# Mutating a nanobody against a Bacillota ferredoxin domain

A histidine on a short helix sits at the heart of this binding site, with a serine- and glycine-containing stretch on one side and a tyrosine on the other. The target is a (2Fe-2S) ferredoxin domain-containing protein from Bacillota, and the binder is a 120-residue nanobody. Every structure and outcome here comes from computer prediction rather than measurement.

Target sequence: MKDIFVCVGSACHLKGSYDVIEAIKCWVEEHNLKLDVTVKASFCLGHCTSAVSVKIDDEIYSVLAKDVPELLNKKIYGSRV

Starting nanobody: EVQLAESGGGLVEPGGSLRLSCAASGRGVRYLTMGWGRQAPGKQRELVATIDIYGGIAYVDSVKGRFTISRDNAKNTVYLQMNSLKPEDTAVYYCNAIWEDYYGDLDHSWGQGTQVTVSS

This is the structural model for those sequences.
């Protein structure tokens, strides 16, 4: 089981956290990973990003919804490497 | 599952004021990250004001000092007080919420919208 954290604090929400959440959920569903991946809330104080902050395996990424498939392909599928 | 109902829109002259209300059901607003978005004709919907569960508030620059987001937990309602309204504020205003569902996954919802028209 792997957790993907999406920042839902007021500043990140203003930048479109809802779109990022939807993109992640669509990717997880498309890849039949609903039992292996969970999307959870984070409130990242002190982190400065230009987009929505997403945390996977203690690494923080700044993404828009359109960037989500590429990120997840690398970090979820590619984690076998 | 969270349902959102917006109200308070209308026609107002430039410089006027309106207060929008977003009544939530299904969960208490104290457990929701919420915001107000707007969509002008031919434009994409954009969030302009947000409030999170810890009381953190953010605004886009175009509305700072004119719009105020607030939350009333007892009435399960979030408000947008809009002052010094300008024609460029004309749009359909939508309420948005983010929460963790029954299974612990994040979900989000938009309301149906309320029209705000600023015109002489």
């Amino acid at each position: 089981m792997k957790d993907i954290f999406v920042c839902v604090g007021s500043a990140c929400h203003l930048k479109g956290s809802y779109d990022v959440i939807e993109a992640i959920k669509c990717w997880v569903e498309e890849h039949n990973l609903k039992l292996d991946v969970t999307v959870k809330a984070s409130f990242c104080l002190g982190h400065c990003t230009s987009a929505v902050s997403v945390k996977i395996d203690d690494e923080i990424y700044s993404v828009l919804a359109k960037d989500v498939p590429e990120l997840l392909n690398k970090k979820i599928y590619g984690s076998r490497v | 599952e969270v349902q959102l109902a917006e109200s308070g829109g209308g026609l107002v002259e430039p410089g006027g004021s309106l207060r929008l209300s977003c009544a939530a059901s299904g969960r208490g607003v104290r457990y929701l990250t919420m915001g107000w978005g707007r969509q002008a004709p031919g434009k994409q919907r954009e969030l302009v004001a947000t409030i999170d569960i810890y009381g953190g508030i953010a605004y886009v620059d175009s509305v700072k000092g004119r719009f105020t987001i607030s939350r009333d937990n007892a009435k399960n309602t979030v408000y947008l007080q809009m002052n010094s309204l300008k024609p460029e504020d004309t749009a359909v205003y939508y309420c948005n919420a983010i929460w963790e569902d029954y299974y612990g996954d994040l979900d989000h919802s938009w309301g149906q919208g309320t029209q705000v028209t600023v015109s002489s």

Numbering is sequential along each chain, with no antibody scheme. Mutated positions always belong to the binder.

At the start, the binder's CDR2 wraps around target S10, while CDR1 and the framework meet target H13. CDR3 reaches from that histidine to the target's strand at V39 to A41. This design is the first lead, and each new design is built on the current lead and compared with it.

## Y to L at position 59, L to D at position 106

Problem: What do a smaller CDR2 residue and a new CDR3 charge do?

Solution: They are predicted to diminish binding sharply, and no reliable complex emerges. Binder Y59 only grazes target L14, but L106 rests against target I21, V39, K40 and A41. Burying a charge on that largely nonpolar patch is a plausible cause, though the pair is not separated.

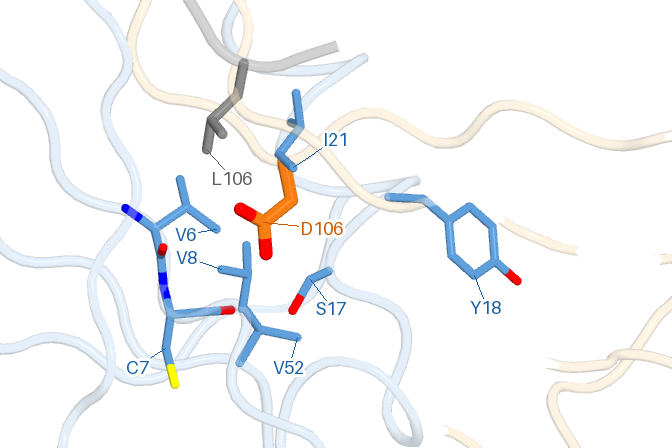
L to D at position 106, overlaid on the earlier pose near target V8, Y18 and I21, with the old side chain gray, the new one orange and target residues blue. Only one of the repeated predictions is pictured each time, with dashes for its possible hydrogen bonds; the text follows the consensus of the predictions, so the two can differ.

## T to W at position 33, I to Q at position 98, L to Y at position 106

Problem: How does the site respond to two aromatics and an amide?

Solution: The design underperforms badly in silico, with no dependable pose. Binder T33 and I98 both lie against target H13, and L106 covers target I21. Crowding or lost hydrophobic contact could each be responsible.

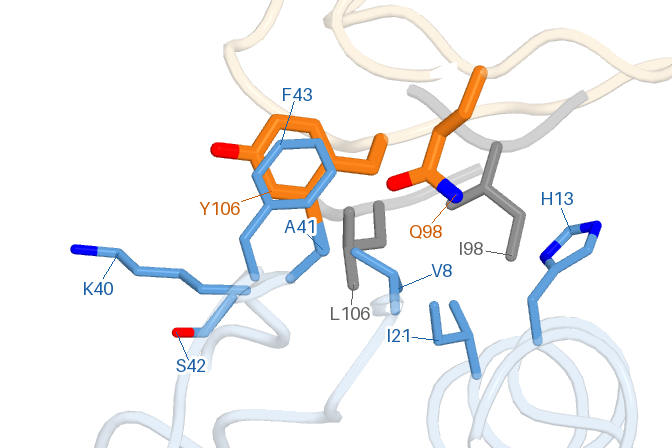
L to Y at position 106 and I to Q at position 98, near target V8, H13 and I21.

## R to S at position 30, T to S at position 33, N to H at position 96

Problem: What comes of two serines in CDR1 and a histidine in CDR3?

Solution: The trio is predicted to boost binding and becomes the current lead. Binder H96 keeps the asparagine's hydrogen bond to target H13 and adds ring packing against H13 and Y18. Binder S33 still bonds to the backbone of target V8 but stops packing on H13, while position 30 has no lasting contact either way. No single mutation can claim the gain.

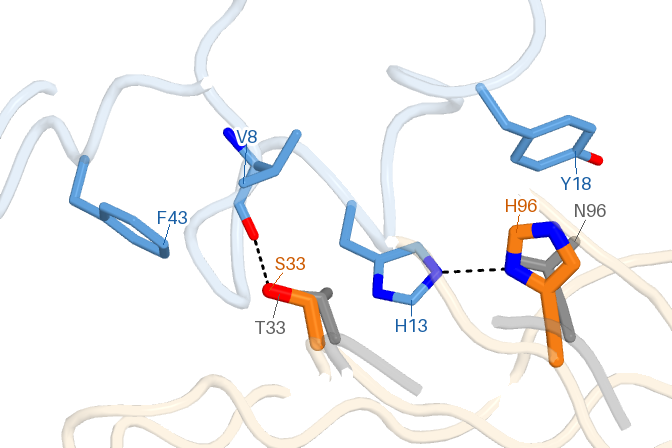
T to S at position 33 and N to H at position 96, with target V8, H13 and Y18.

## G to K at position 56, A to Q at position 58, L to I at position 106

Problem: What follows from longer CDR2 side chains and a leucine isomer?

Solution: This design underperforms in silico, and it docks differently. Position 56 loses its backbone hydrogen bond to target S10. Binder Q58 leaves target S10 and L14 for the backbone of F43 and L45, and I106 keeps only part of the leucine's packing. The region around the target's serine may favor small neighbors.

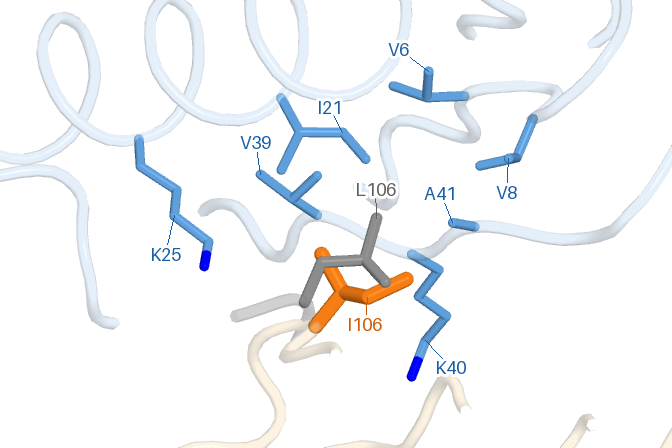
L to I at position 106, among target I21, K25, V39 and A41.

## L to Y at position 32

Problem: What does an aromatic ring do at this CDR1 position?

Solution: It is predicted to boost binding greatly, and the design takes the lead. The leucine has no steady partner, whereas binder Y32 packs against target V8, A41 and F43, apparently covering a hydrophobic patch. Nearby, binder S33 switches its hydrogen bond to target H13, D52 gains one to target S10, and E100 lets go of target A41.

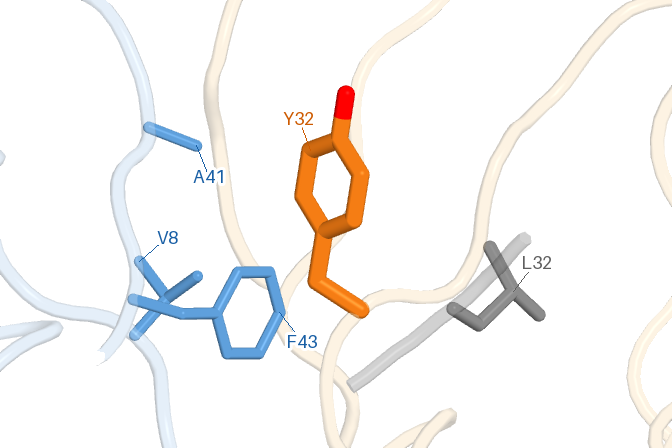
L to Y at position 32, beside target V8, A41 and F43.

## Y to N at position 59, I to V at position 98, D to T at position 107

Problem: How do these three replacements affect the interface?

Solution: Together they are predicted to diminish binding. Binder V98 no longer reaches target Y18. T107 removes an unfavorable approach to target E22 but also gives up the salt bridge to K25. Position 59 stays peripheral, while binder Y32 loses its packing, so several losses may contribute.

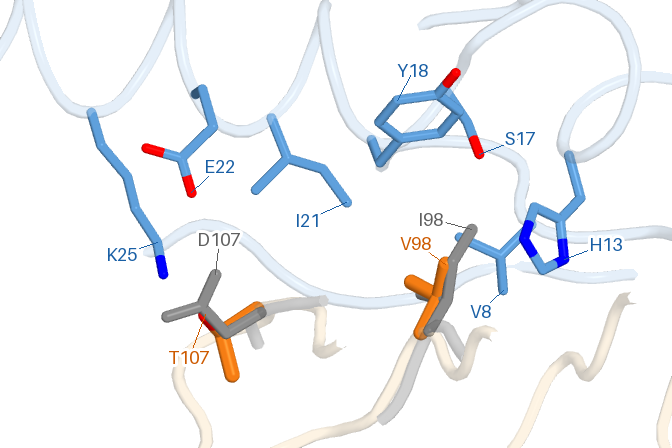
I to V at position 98 and D to T at position 107, near target H13, Y18, E22 and K25.

## Y to M at position 32, I to T at position 51, I to L at position 98

Problem: How does a flexible methionine fare alongside two isoleucine replacements?

Solution: In silico, the design underperforms by a wide margin. Binder M32 holds none of the tyrosine's contacts, and S33 loses target H13. L98 keeps the isoleucine's partners and position 51 still just brushes target S10, which makes the missing ring the likeliest explanation.

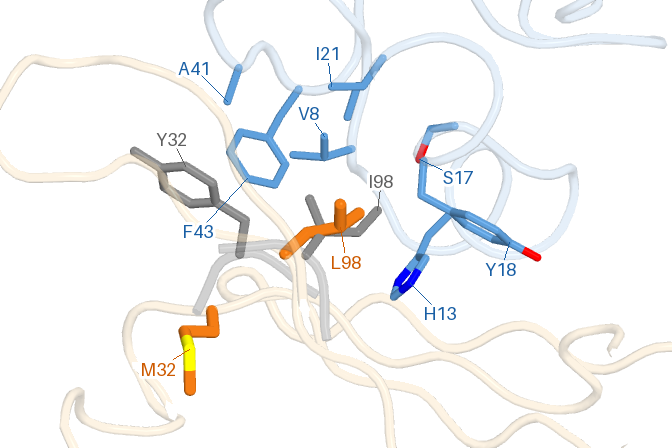
I to L at position 98 and Y to M at position 32, with target V8, H13, Y18 and F43.

## I to L at position 51, L to Y at position 106

Problem: What happens with leucine in CDR2 and tyrosine in CDR3?

Solution: The pair is predicted to diminish binding severely. Binder Y106 still touches target I21, K40 and A41 but loses V39, and Y32 slips off target A41. Position 51 remains marginal. The larger ring may fit poorly, although these modest contact changes hardly explain so large a drop.

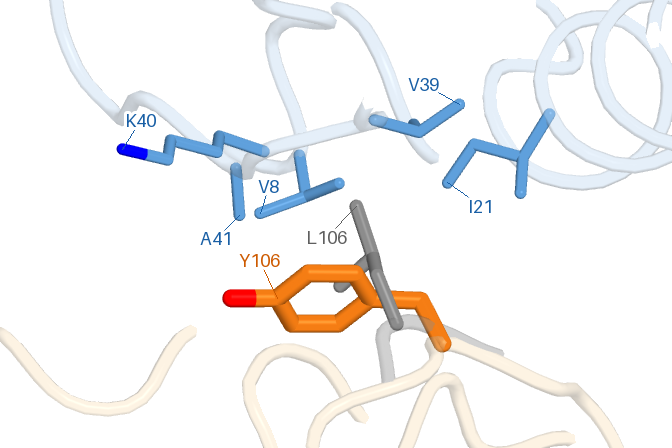
L to Y at position 106, near target I21, V39, K40 and A41.

## D to S at position 52, G to N at position 104

Problem: What is the effect of two neutral, polar replacements?

Solution: The design heavily underperforms in silico and yields no trustworthy pose. Binder D52 hydrogen-bonds to target S10, including its backbone, and packs on G9 and F43, whereas G104 only skims target V39. A short, uncharged serine probably cannot reproduce the carboxylate's bonds, though the asparagine may also contribute.

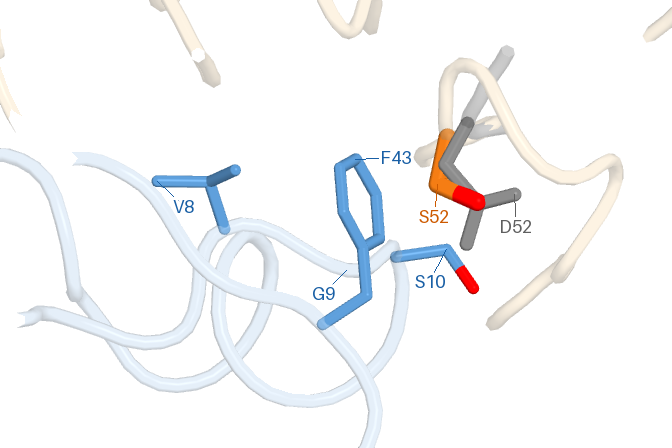
D to S at position 52, overlaid on the earlier pose beside target G9, S10 and F43.

## H to N at position 96, H to Y at position 108

Problem: What changes when two CDR3 histidines are replaced?

Solution: Predicted binding is about the same, and the lead stays. Binder N96 retains the hydrogen bond to target H13 without the ring packing. Y108, like the histidine, packs on target Y18 and E22 and bonds to E22. Preserved hydrogen bonds may account for the tie.

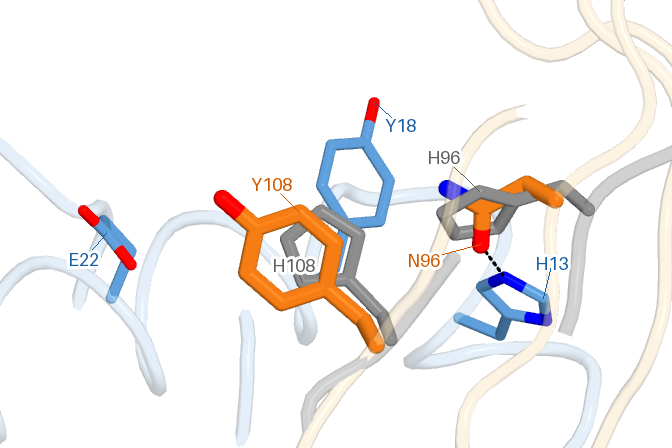
H to Y at position 108 and H to N at position 96, with target H13, Y18 and E22.

## I to A at position 51, G to S at position 104

Problem: What do two mutations at the interface's edge do?

Solution: This design outperforms the current lead in silico and replaces it. Position 51 barely meets target S10, and position 104 barely meets target V39, both before and after. The contacts do not explain the gain.

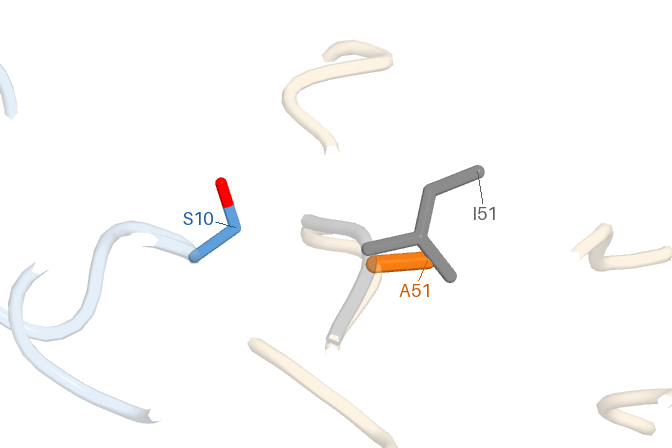
I to A at position 51, near target S10.

## Y to T at position 32, A to G at position 58, D to Y at position 107

Problem: How does the binder respond to trading one tyrosine for another and dropping a methyl group?

Solution: The combination is predicted to diminish binding steeply. Binder T32 only grazes target V8 and F43, and G58 gives up packing on target S10 and L14. Y107 cannot form the salt bridge to target K25, and binder D105 loses its own bridge to that lysine. Each loss could matter.

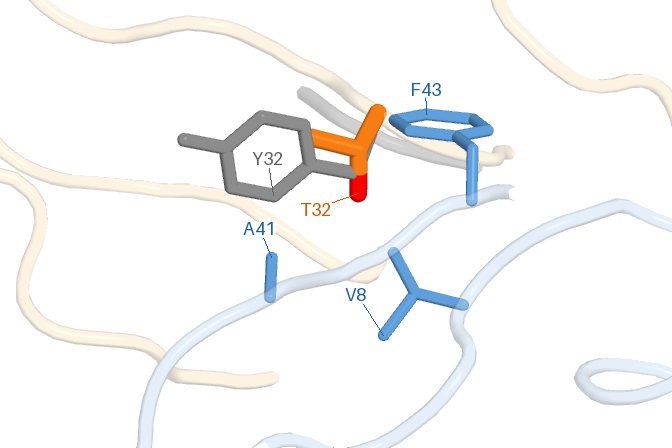
Y to T at position 32, beside target V8, A41 and F43.

## Y to H at position 54

Problem: How does a smaller, more polar ring compare in CDR2?

Solution: It performs on a par in silico and is not carried forward. Binder H54 packs against target F43 just as the tyrosine does, suggesting that either ring serves.

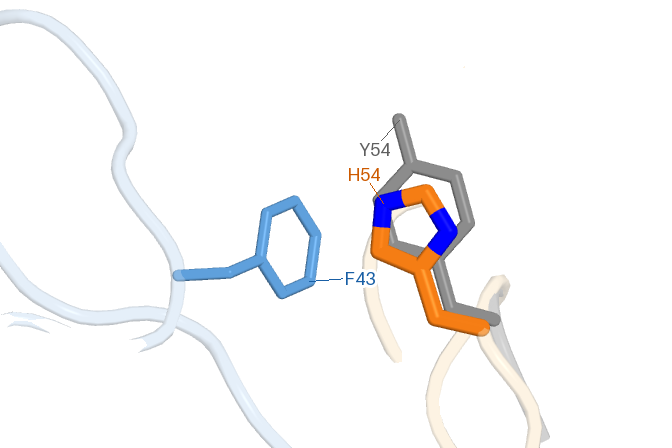
Y to H at position 54, next to target F43.

## G to I at position 35

Problem: What does a branched side chain do in place of this glycine?

Solution: It is predicted to diminish binding drastically, leaving no credible pose. Binder G35 lies just within reach of target H13. An isoleucine probably takes up space that the histidine needs, or disturbs the nanobody's own packing.

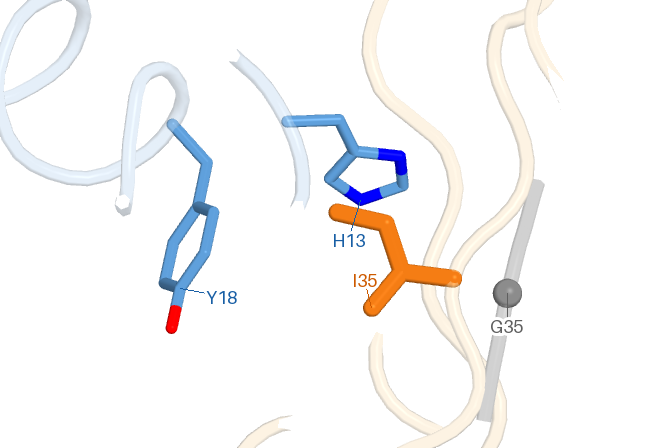
G to I at position 35, overlaid on the earlier pose near target H13 and Y18.

## T to V at position 50, Y to D at position 54, I to E at position 98

Problem: What results from removing a hydroxyl and adding two acids?

Solution: The design underperforms dramatically in silico, and no reliable pose forms. Valine cannot make binder T50's hydrogen bond to the backbone of target S10. The acids replace side chains that pack on target F43 and on V8, H13 and Y18, where charge is probably costly.

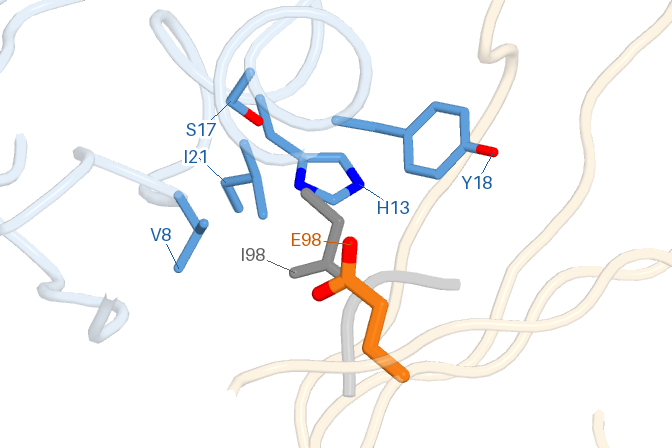
I to E at position 98, among target V8, H13, Y18 and I21.

## Y to L at position 32, H to Y at position 108

Problem: How do leucine in CDR1 and tyrosine in CDR3 combine?

Solution: They are predicted to diminish binding. Binder L32 now packs on target V8 and F43 but misses A41, and D105 loses its salt bridge to target K25. Y108 keeps the histidine's contacts, so the earlier single mutation at position 32 points to the leucine as the likelier cause.

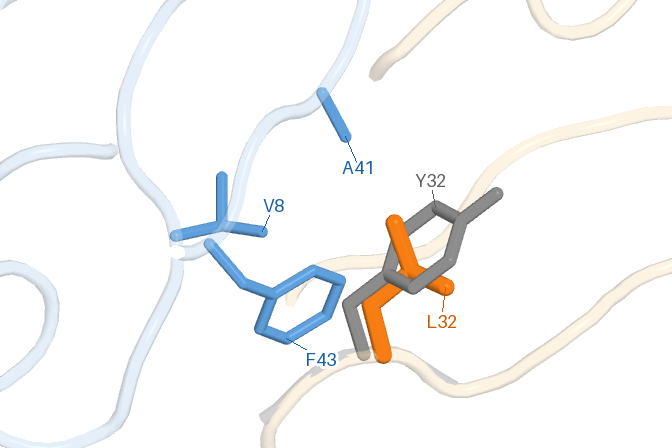
Y to L at position 32, with target V8, A41 and F43.

## Y to H at position 54, Y to H at position 59

Problem: What do two histidines do in CDR2?

Solution: Predicted binding is essentially unchanged, so the lead stands. Binder H54 again packs on target F43, and H59, like the tyrosine, scarcely touches target L14.

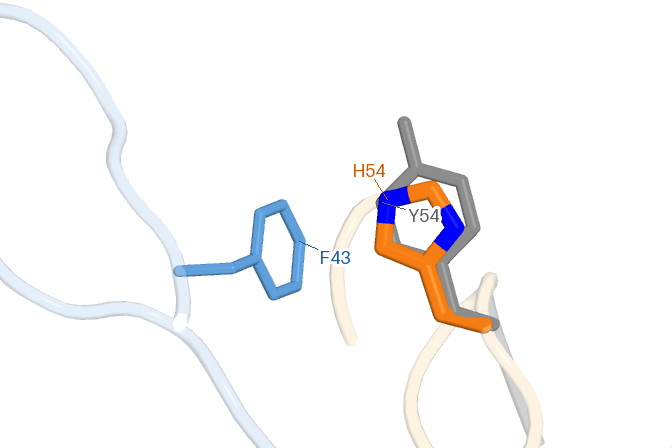
Y to H at position 54, against target F43.

## What this target wants from a binder

The best design is the one that introduces A51 and S104, on top of S30, Y32, S33 and H96. It far outperforms the starting nanobody in silico, with a confidently predicted interface.

Final nanobody: EVQLAESGGGLVEPGGSLRLSCAASGRGVSYYSMGWGRQAPGKQRELVATADIYGGIAYVDSVKGRFTISRDNAKNTVYLQMNSLKPEDTAVYYCHAIWEDYYSDLDHSWGQGTQVTVSS

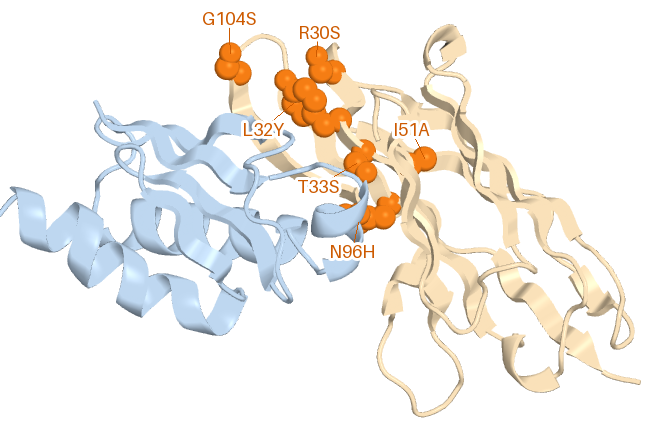
The final complex, with the target pale blue, the binder pale orange and side chains that differ from the start as orange spheres.

The predictions most clearly favor tyrosine at binder position 32, spanning target V8, A41 and F43. Designs with leucine, methionine or threonine there all fare worse.

Around target H13, they favor glycine at binder position 35, hydrogen-bonding side chains at 33 and 96, and isoleucine at 98. Around target S10, the favored arrangement is binder T50 and D52 for hydrogen bonds, with small G56 and A58 alongside. Binder position 54 accepts tyrosine or histidine against target F43.

Farther along CDR3, the favored designs keep L106 on target I21 and A41, with D105 and D107 pairing with target K25. Much of this rests on combined mutations, so individual roles remain inferences.

The predictions argue against bulk at binder positions 35, 56 and 58, charge at 98 or 106, tyrosine at 106, and removing the acids at 52 and 107.